Designing a minibinder against a Belnapia rosea receiver domain

This site asks a binder to cover a greasy helix face while also satisfying the acidic side chains and exposed backbone around it. The target is a response regulator receiver domain-containing protein from Belnapia rosea, and the binder is a 72-residue, three-helix miniprotein. All structures and binding outcomes here are computed, not measured.

Target sequence: MPRRILVIEDEAFIAMLMEDTLLEAGYEVLTANNGETALRLAQSVSRLTAVVTGIDLSGGMTGQAVIRSLRQTMPGLPVVVVTGFHPSAREADLRGIGGPTTRLEKPVAPEALLAGLAEVLADPHSRACRQLRRTRAAPSNDGSAW

Starting binder: RRLSRAELREAWERMEAIHEEVLREARASGDPEAIAGVRYAWGGGRPSARESRASHRAYRRRLRRLERKFSR

In silico complex, binder last:
């Protein structure tokens, strides 16, 4: 099965570049331009392999807030954060975020995006999270009923 | 619609060139807030300072022009 990536990016051109890069690499891709939409999309699917997200998203939700919300039901969900903030900036603070996480700094090349994604997907905790999500989703899900 | 491999490579290259150009302009202004505005644009940031907002808008405007080139 193709691995499904949720891309969260409020700049349409950047989102298109990320989406097409991931599609070319063989991933399935969902795209959201804000945190609230991202949460709805994640709830609408039976599986989610990883997330690529910015930090300061449209609609007032931060990428960190989205990650924390998603990890309430998928604690080891792999995440790549793409940001222009300095590593020491409060906005870029990922301490205590949980789960497999890597940070990519601007400017991001397509190769760095793919390598960062591969890194978080190889984390042993990501596999455990995926198994947990499958178990939790079983009671109410029908692939057609979503 | 999905970009071809060649189009995708070109689009990434042109976006990086825009980033460098806007950053160069921000540095020439001598204002650290202008530089911050360019850096926040990639993270989806909403800069609070006037100079950050101006350079952020300049970057986003150039991205929108580039997007029209690759949208069909």

The target's Phe13, Ile14, Leu17 and Met18 form the hydrophobic face, flanked by Asp10, Glu11, Asp20 and Glu24. Nearby loops carry Asp56, Phe85 and Lys106 to Ala109. Mutations are always in the binder, and each mutant is compared with the reference, the best design so far.

1. Leu3Tyr + Arg39Glu + Phe70Leu. The backbones of Leu3 and Arg39 hydrogen-bond to target Asp20 and Lys106, respectively, while Phe70 rests on target Phe13. The mutant comes out far behind in the prediction. It has no reliable binding mode, so the smaller side chain at 70 cannot be judged apart from the charge reversal or the tyrosine.

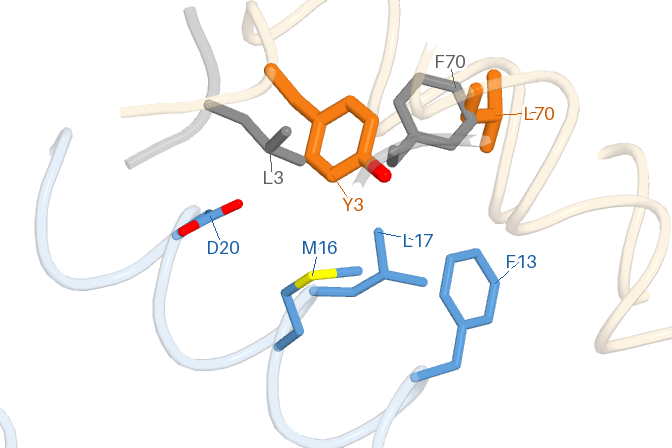
Leu3Tyr and Phe70Leu near target Phe13, Met16, Leu17 and Asp20, with old side chains gray, new ones orange and target residues blue. Throughout, dashed lines are the polar contacts of just the one model drawn; the text goes by what most predictions agree on, which may be fewer bonds.

2. Arg39Pro. This helix 2 arginine holds target Lys106 through its backbone. The prediction is about level, and the reference stays. Proline only grazes target Gly84, and binder Arg60 loses its salt bridge to target Asp10. In this design, the arginine side chain appears dispensable.

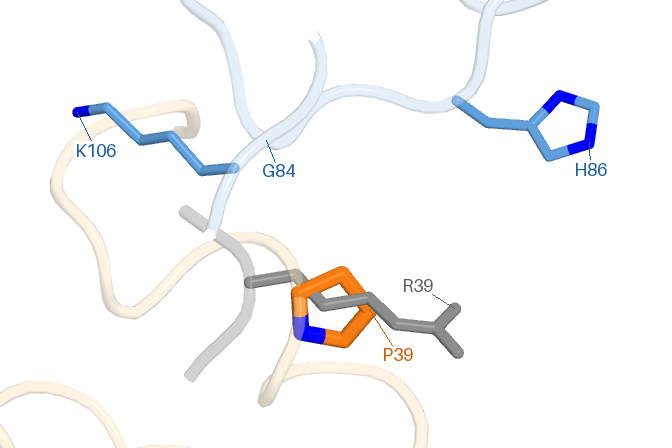
Arg39Pro with target Gly84, His86 and Lys106.

3. Ala11Tyr + Ala41Val + Arg60Ser. Ala11 sits against target Phe13, Ala41 brushes target Ile14 and Lys106, and Arg60 pairs with target Asp10 and Glu11. In the prediction this combination falls far behind, with no dependable placement on the target. Crowding at the former alanines and the missing positive charge are both plausible causes.

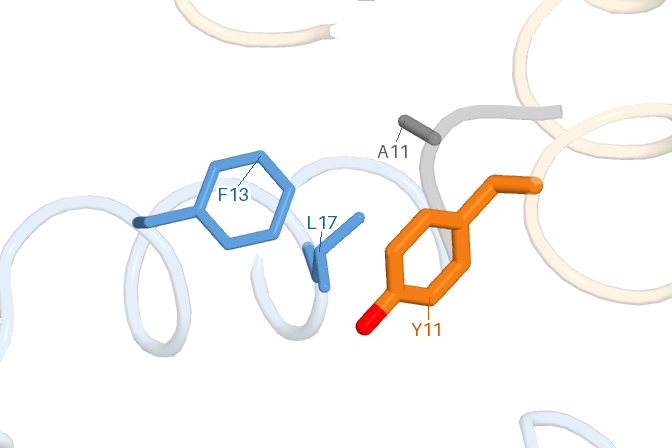
Ala11Tyr beside target Phe13 and Leu17.

4. Ala36Leu. Ala36, in helix 2, makes no lasting contact with the target. The mutant comes out ahead in the prediction and becomes the reference. Leucine makes no steady contact either. Elsewhere, binder Glu67 no longer sits near the like-charged target Glu11, and binder Trp12 leaves target Met18. The contacts do not clearly explain the gain, which may be indirect.

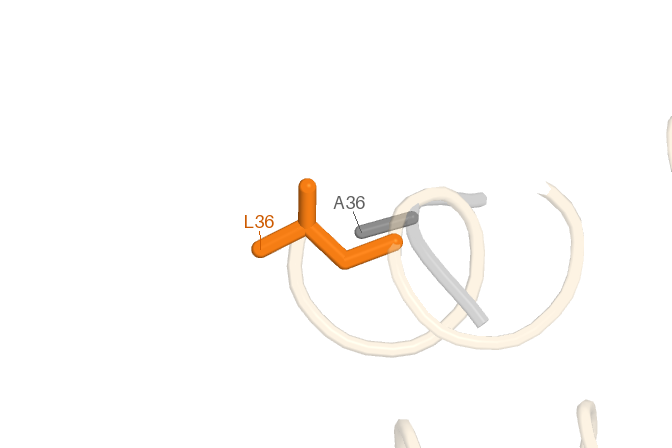
Ala36Leu, with no target residue close enough to draw.

5. Leu8Lys + Arg39Ala + Glu67Met. Leu8 lies across target Leu17, Asp20 and Thr21, Arg39 now hydrogen-bonds to the backbone of target Gly84, and Glu67 touches target Ala12 and Phe13. The prediction puts the mutant far behind and yields no trustworthy complex. A charge against target Leu17 could be costly, though the other mutations may contribute.

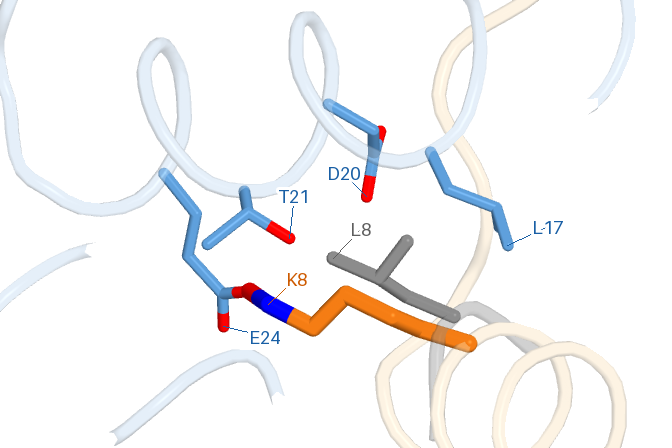
Leu8Lys with target Leu17, Asp20, Thr21 and Glu24.

6. Leu3His. Leu3, in the N-terminal loop, leans on target Asp20 and hydrogen-bonds to it through the backbone. This mutant comes out behind in the prediction. Histidine makes its own hydrogen bond to Asp20, but binder Leu8 loses target Leu17 and Thr21, while binder residues 11, 12 and 15 gain packing. Helix 1 seems to settle differently, and the new contacts apparently do not repay the loss.

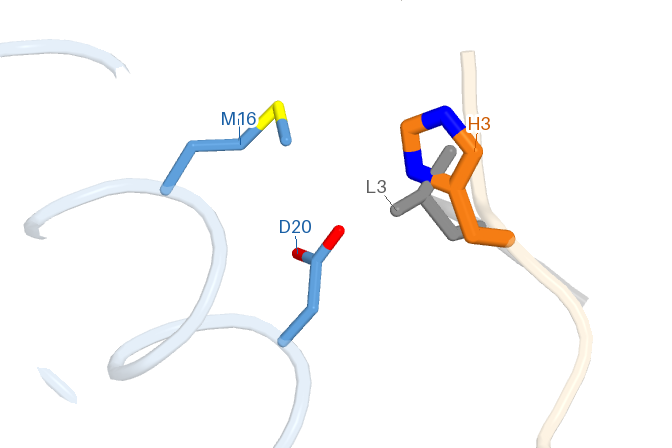
Leu3His with target Met16 and Asp20.

7. Leu8Gly + Arg39Leu + Tyr40His. Leu8 covers target Leu17, Asp20 and Thr21, Arg39 meets target Gly84, and Tyr40 lies against target Phe85. The result is far behind in the prediction, without a credible docked arrangement. Glycine removes a packing side chain and tends to loosen helices, but all three changes remain suspects.

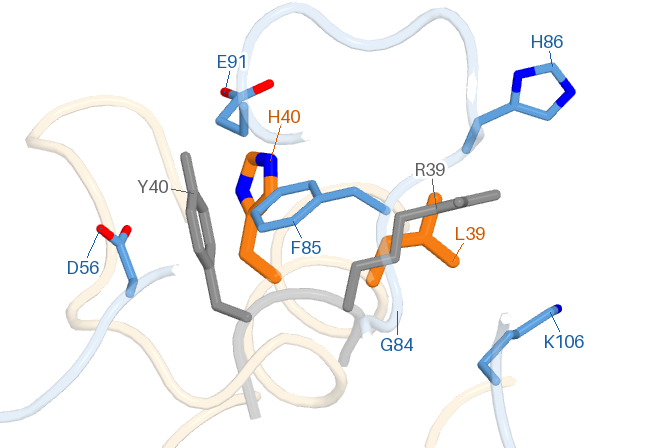
Tyr40His and Arg39Leu, overlaid on the reference pose, with target Gly84, Phe85, Glu91 and Lys106.

8. Arg2Pro + Ala11Lys + Arg46Gln. Arg2 packs against target Leu23 and hydrogen-bonds to its backbone, Ala11 touches target Phe13, and Arg46 skims target Asp56 and Ser58. The mutant lands far behind in the prediction, and its position on the target is uncertain. Proline cannot donate arginine's hydrogen bond, and lysine may fit poorly beside the target's phenyl ring.

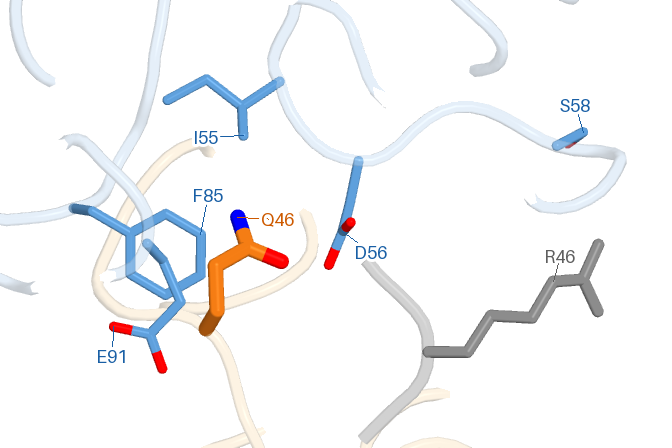
Arg46Gln, overlaid on the reference pose, near target Asp56 and Ser58.

9. Ala11Gly + Met15Leu + Glu16Phe + Glu67Tyr. Ala11 contacts target Phe13, Met15 spans target Phe13 and Leu17, Glu16 just reaches target Pro107, and Glu67 meets target Ala12 and Phe13. Together the mutations come out ahead in the prediction, and all four enter the reference. Binder Phe16 now covers target Pro107, Val108 and Ala109, while binder Tyr67 and Phe70 extend to target Met16. Binder Leu15 settles on target Ile14 and Leu17, and Gly11 makes only slight contact. Replacing acids with rings over nonpolar surface probably helps, although no mutation is isolated.

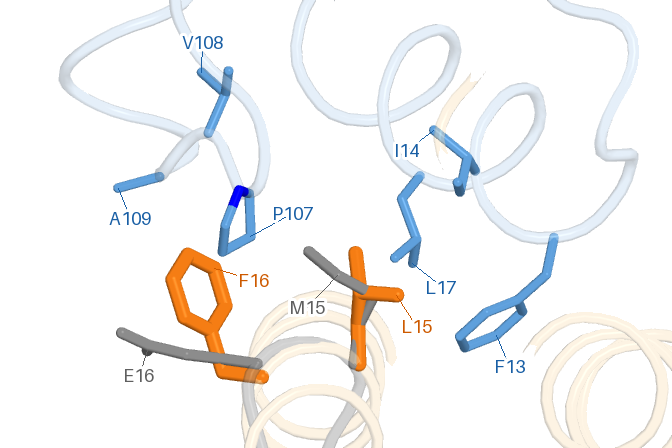
Met15Leu and Glu16Phe with target Ile14, Leu17, Pro107, Val108 and Ala109.

10. Arg1Tyr + Trp12Ala + His19Leu + Gly44His. Trp12 packs against target Leu17, Met18 and Pro110 and hydrogen-bonds to target Thr21. His19 touches target Pro107, Arg1 grazes target Asp20, and Gly44 grazes target Asp56 and Phe85. The prediction leaves this mutant far behind, with no well-defined complex. Losing the large indole is the likeliest cause, though histidine could also strain the glycine-rich loop.

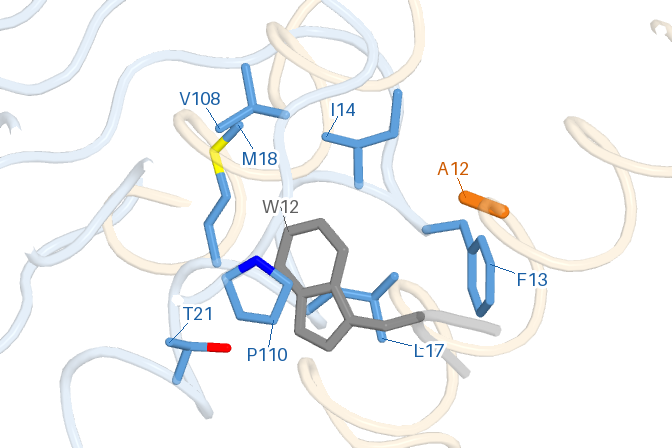
Trp12Ala, overlaid on the reference pose, with target Leu17, Met18, Thr21 and Pro110.

11. Trp42Leu + Arg57Asp + Arg65Glu. Trp42 contacts target Ile14, Lys106 and Pro107, with a backbone hydrogen bond to Lys106, whereas the two helix 3 arginines have no steady target partner. This mutant comes out ahead in the prediction and is the new reference. Leu42 keeps only the Lys106 interactions, and the new acids stay clear of the interface. Binder Tyr40 gains a hydrogen bond to target Glu91, while binder Arg60 trades its salt bridge with target Glu11 for packing. A smaller residue may let helix 2 seat better, or the acids may steady the arginine-rich helix 3.

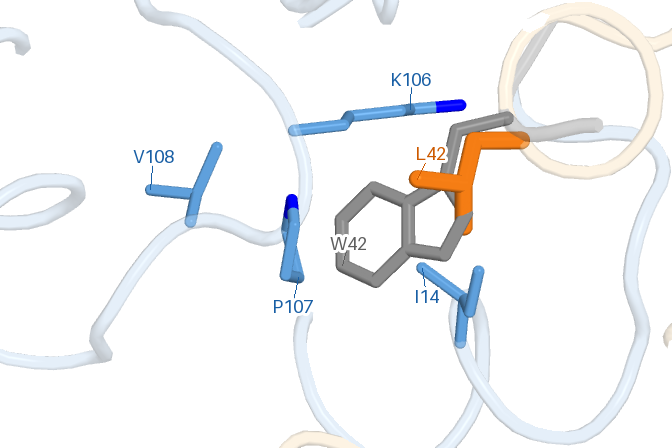
Trp42Leu with target Ile14, Lys106, Pro107 and Val108.

12. Ala6Glu + Leu23Glu + Asp31Ser. None of these binder residues touches the target consistently. The mutant comes out roughly even in the prediction and is not kept. The replacements also lack steady contacts. Binder Arg39 loses a salt bridge to target Glu105 and its packing on Gly84, and binder Tyr40 loses its bond to target Glu91, suggesting that these interactions are not essential.

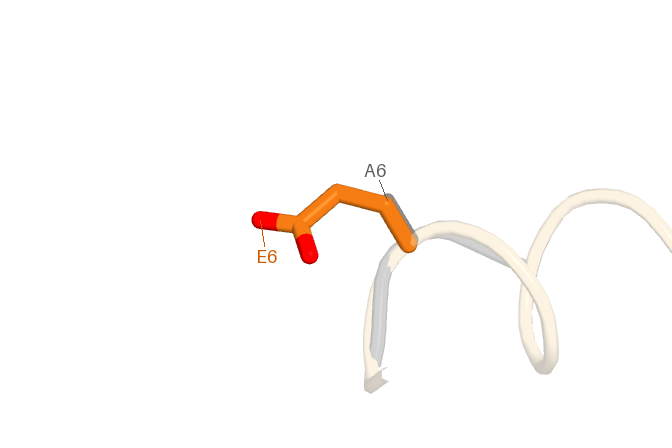
Ala6Glu, with no target residue within drawing range.

13. Leu3Ile + Leu8Arg + Tyr40Phe + Leu63Val. Leu3 touches target Met16 and Asp20, Leu8 target Leu17 and Asp20, Tyr40 target Phe85 and Glu91, and Leu63 target Glu11. The set comes out far behind in the prediction. Arg8 forms a salt bridge with target Asp20 but abandons Leu17, and Ile3 loses target Met16. Phe40 lacks the hydroxyl for target Glu91, while Val63 adds contact with target Phe13. An exposed ion pair may be a poor exchange for hydrophobic packing.

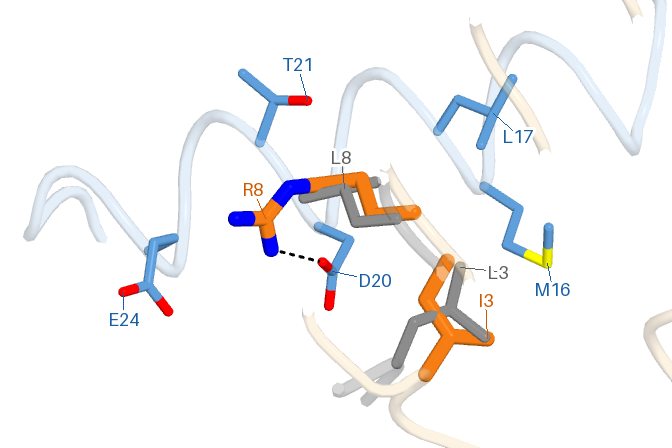
Leu8Arg and Leu3Ile with target Met16, Leu17, Asp20, Thr21 and Glu24.

14. Arg39Pro + Gly43Ser + Arg68Glu. Arg39 engages target Gly84 and Glu105, Gly43 bonds backbone to backbone with target Asp56, and Arg68 has no steady partner. The mutant ends up far behind in the prediction. The binder shifts: Pro39 meets target Lys106, Ser43 loses contact, Tyr40 slides from target Phe85 to His86 and Pro87, and Leu42 loses its bond to target Lys106. Proline was tolerated in the starting design, so any harm it does here depends on the surrounding sequence.

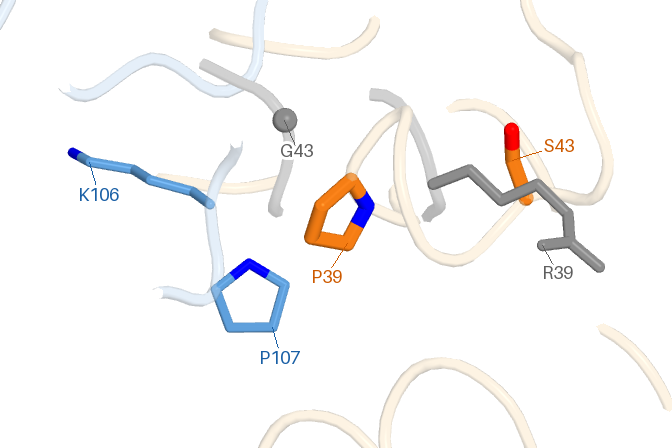
Arg39Pro and Gly43Ser near target Lys106 and Pro107, with the old binder overlaid on the new pose.

15. Gly43Ser. Gly43 ends helix 2, hydrogen-bonded to the backbone of target Asp56. The prediction shows little change, so the reference stands. Serine keeps that bond, adds hydrogen bonds to target Thr83 and Gly84, and touches target Phe85, but binder Gly45 loses its own bond to Asp56. These effects may cancel. Serine alone therefore does not account for the previous mutant's drop.

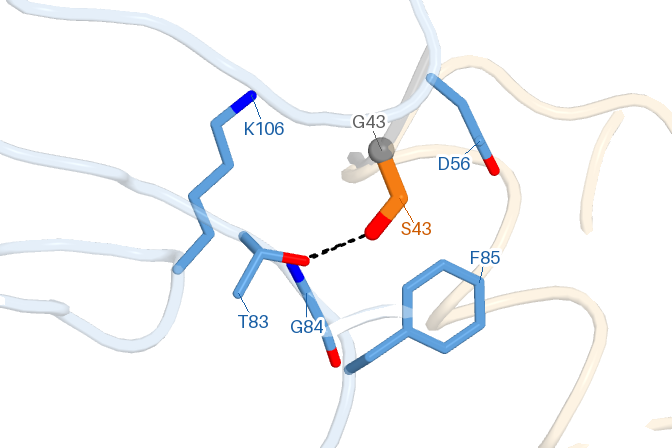
Gly43Ser with target Asp56, Thr83, Gly84 and Phe85.

16. Leu3Ala + Arg39Met + Tyr40His. Leu3 rests on target Met16 and Asp20, Arg39 reaches target Gly84 and Glu105, and Tyr40 contacts target Phe85 and Glu91. The prediction places the mutant behind. Ala3 hardly reaches target Asp20, Met39 has no steady partner, and His40 retains target Phe85 without the bond to Glu91. Several modest losses probably add up.

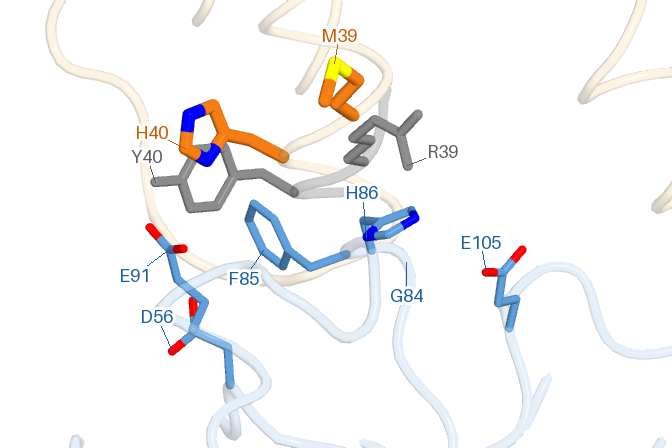
Arg39Met and Tyr40His with target Gly84, Phe85, Glu91 and Glu105.

The best design is mutant 11, which carries Ala11Gly + Met15Leu + Glu16Phe + Ala36Leu + Trp42Leu + Arg57Asp + Arg65Glu + Glu67Tyr. It comes out far ahead of the start in the prediction, with a confidently modelled interface.

Final binder: RRLSRAELREGWERLFAIHEEVLREARASGDPEAILGVRYALGGGRPSARESRASHDAYRRRLRELYRKFSR

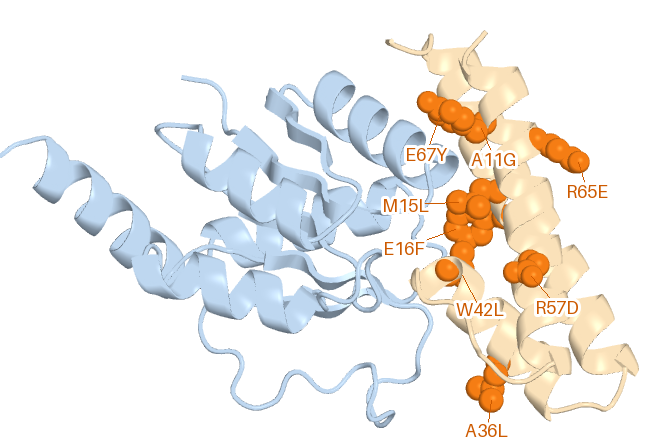
The final complex, with the target pale blue, the binder pale orange and side chains that differ from the start as orange spheres.

The predictions favor broad nonpolar coverage of the target helix. Binder Leu3, Leu8, Trp12 and Leu15 follow the face formed by target Ile14, Met16, Leu17 and Met18, with Trp12 also bonding to target Thr21. Binder Leu66, Tyr67 and Phe70 gather around target Phe13, and an aromatic at binder position 16 suits the target's Pro107 to Ala109 loop.

Around this core, the modelled complexes favor backbone hydrogen bonds from binder glycines 43 to 45 to target Asp56, and from residue 42, where leucine suffices, to target Lys106. Binder Tyr40 covers target Phe85, and Arg5, Arg39 and Arg60 pair with target Glu24, Glu105 and Asp10, though the last two pairs can be lost at little predicted cost.

The predictions argue against histidine at binder position 3. With less certainty, because these changes came in groups, they also disfavor charge or glycine at 8, bulky side chains at 11 and truncation of Trp12. Added hydrogen bonds and salt bridges bring no predicted gain in the mutants where they displace existing packing or backbone bonds.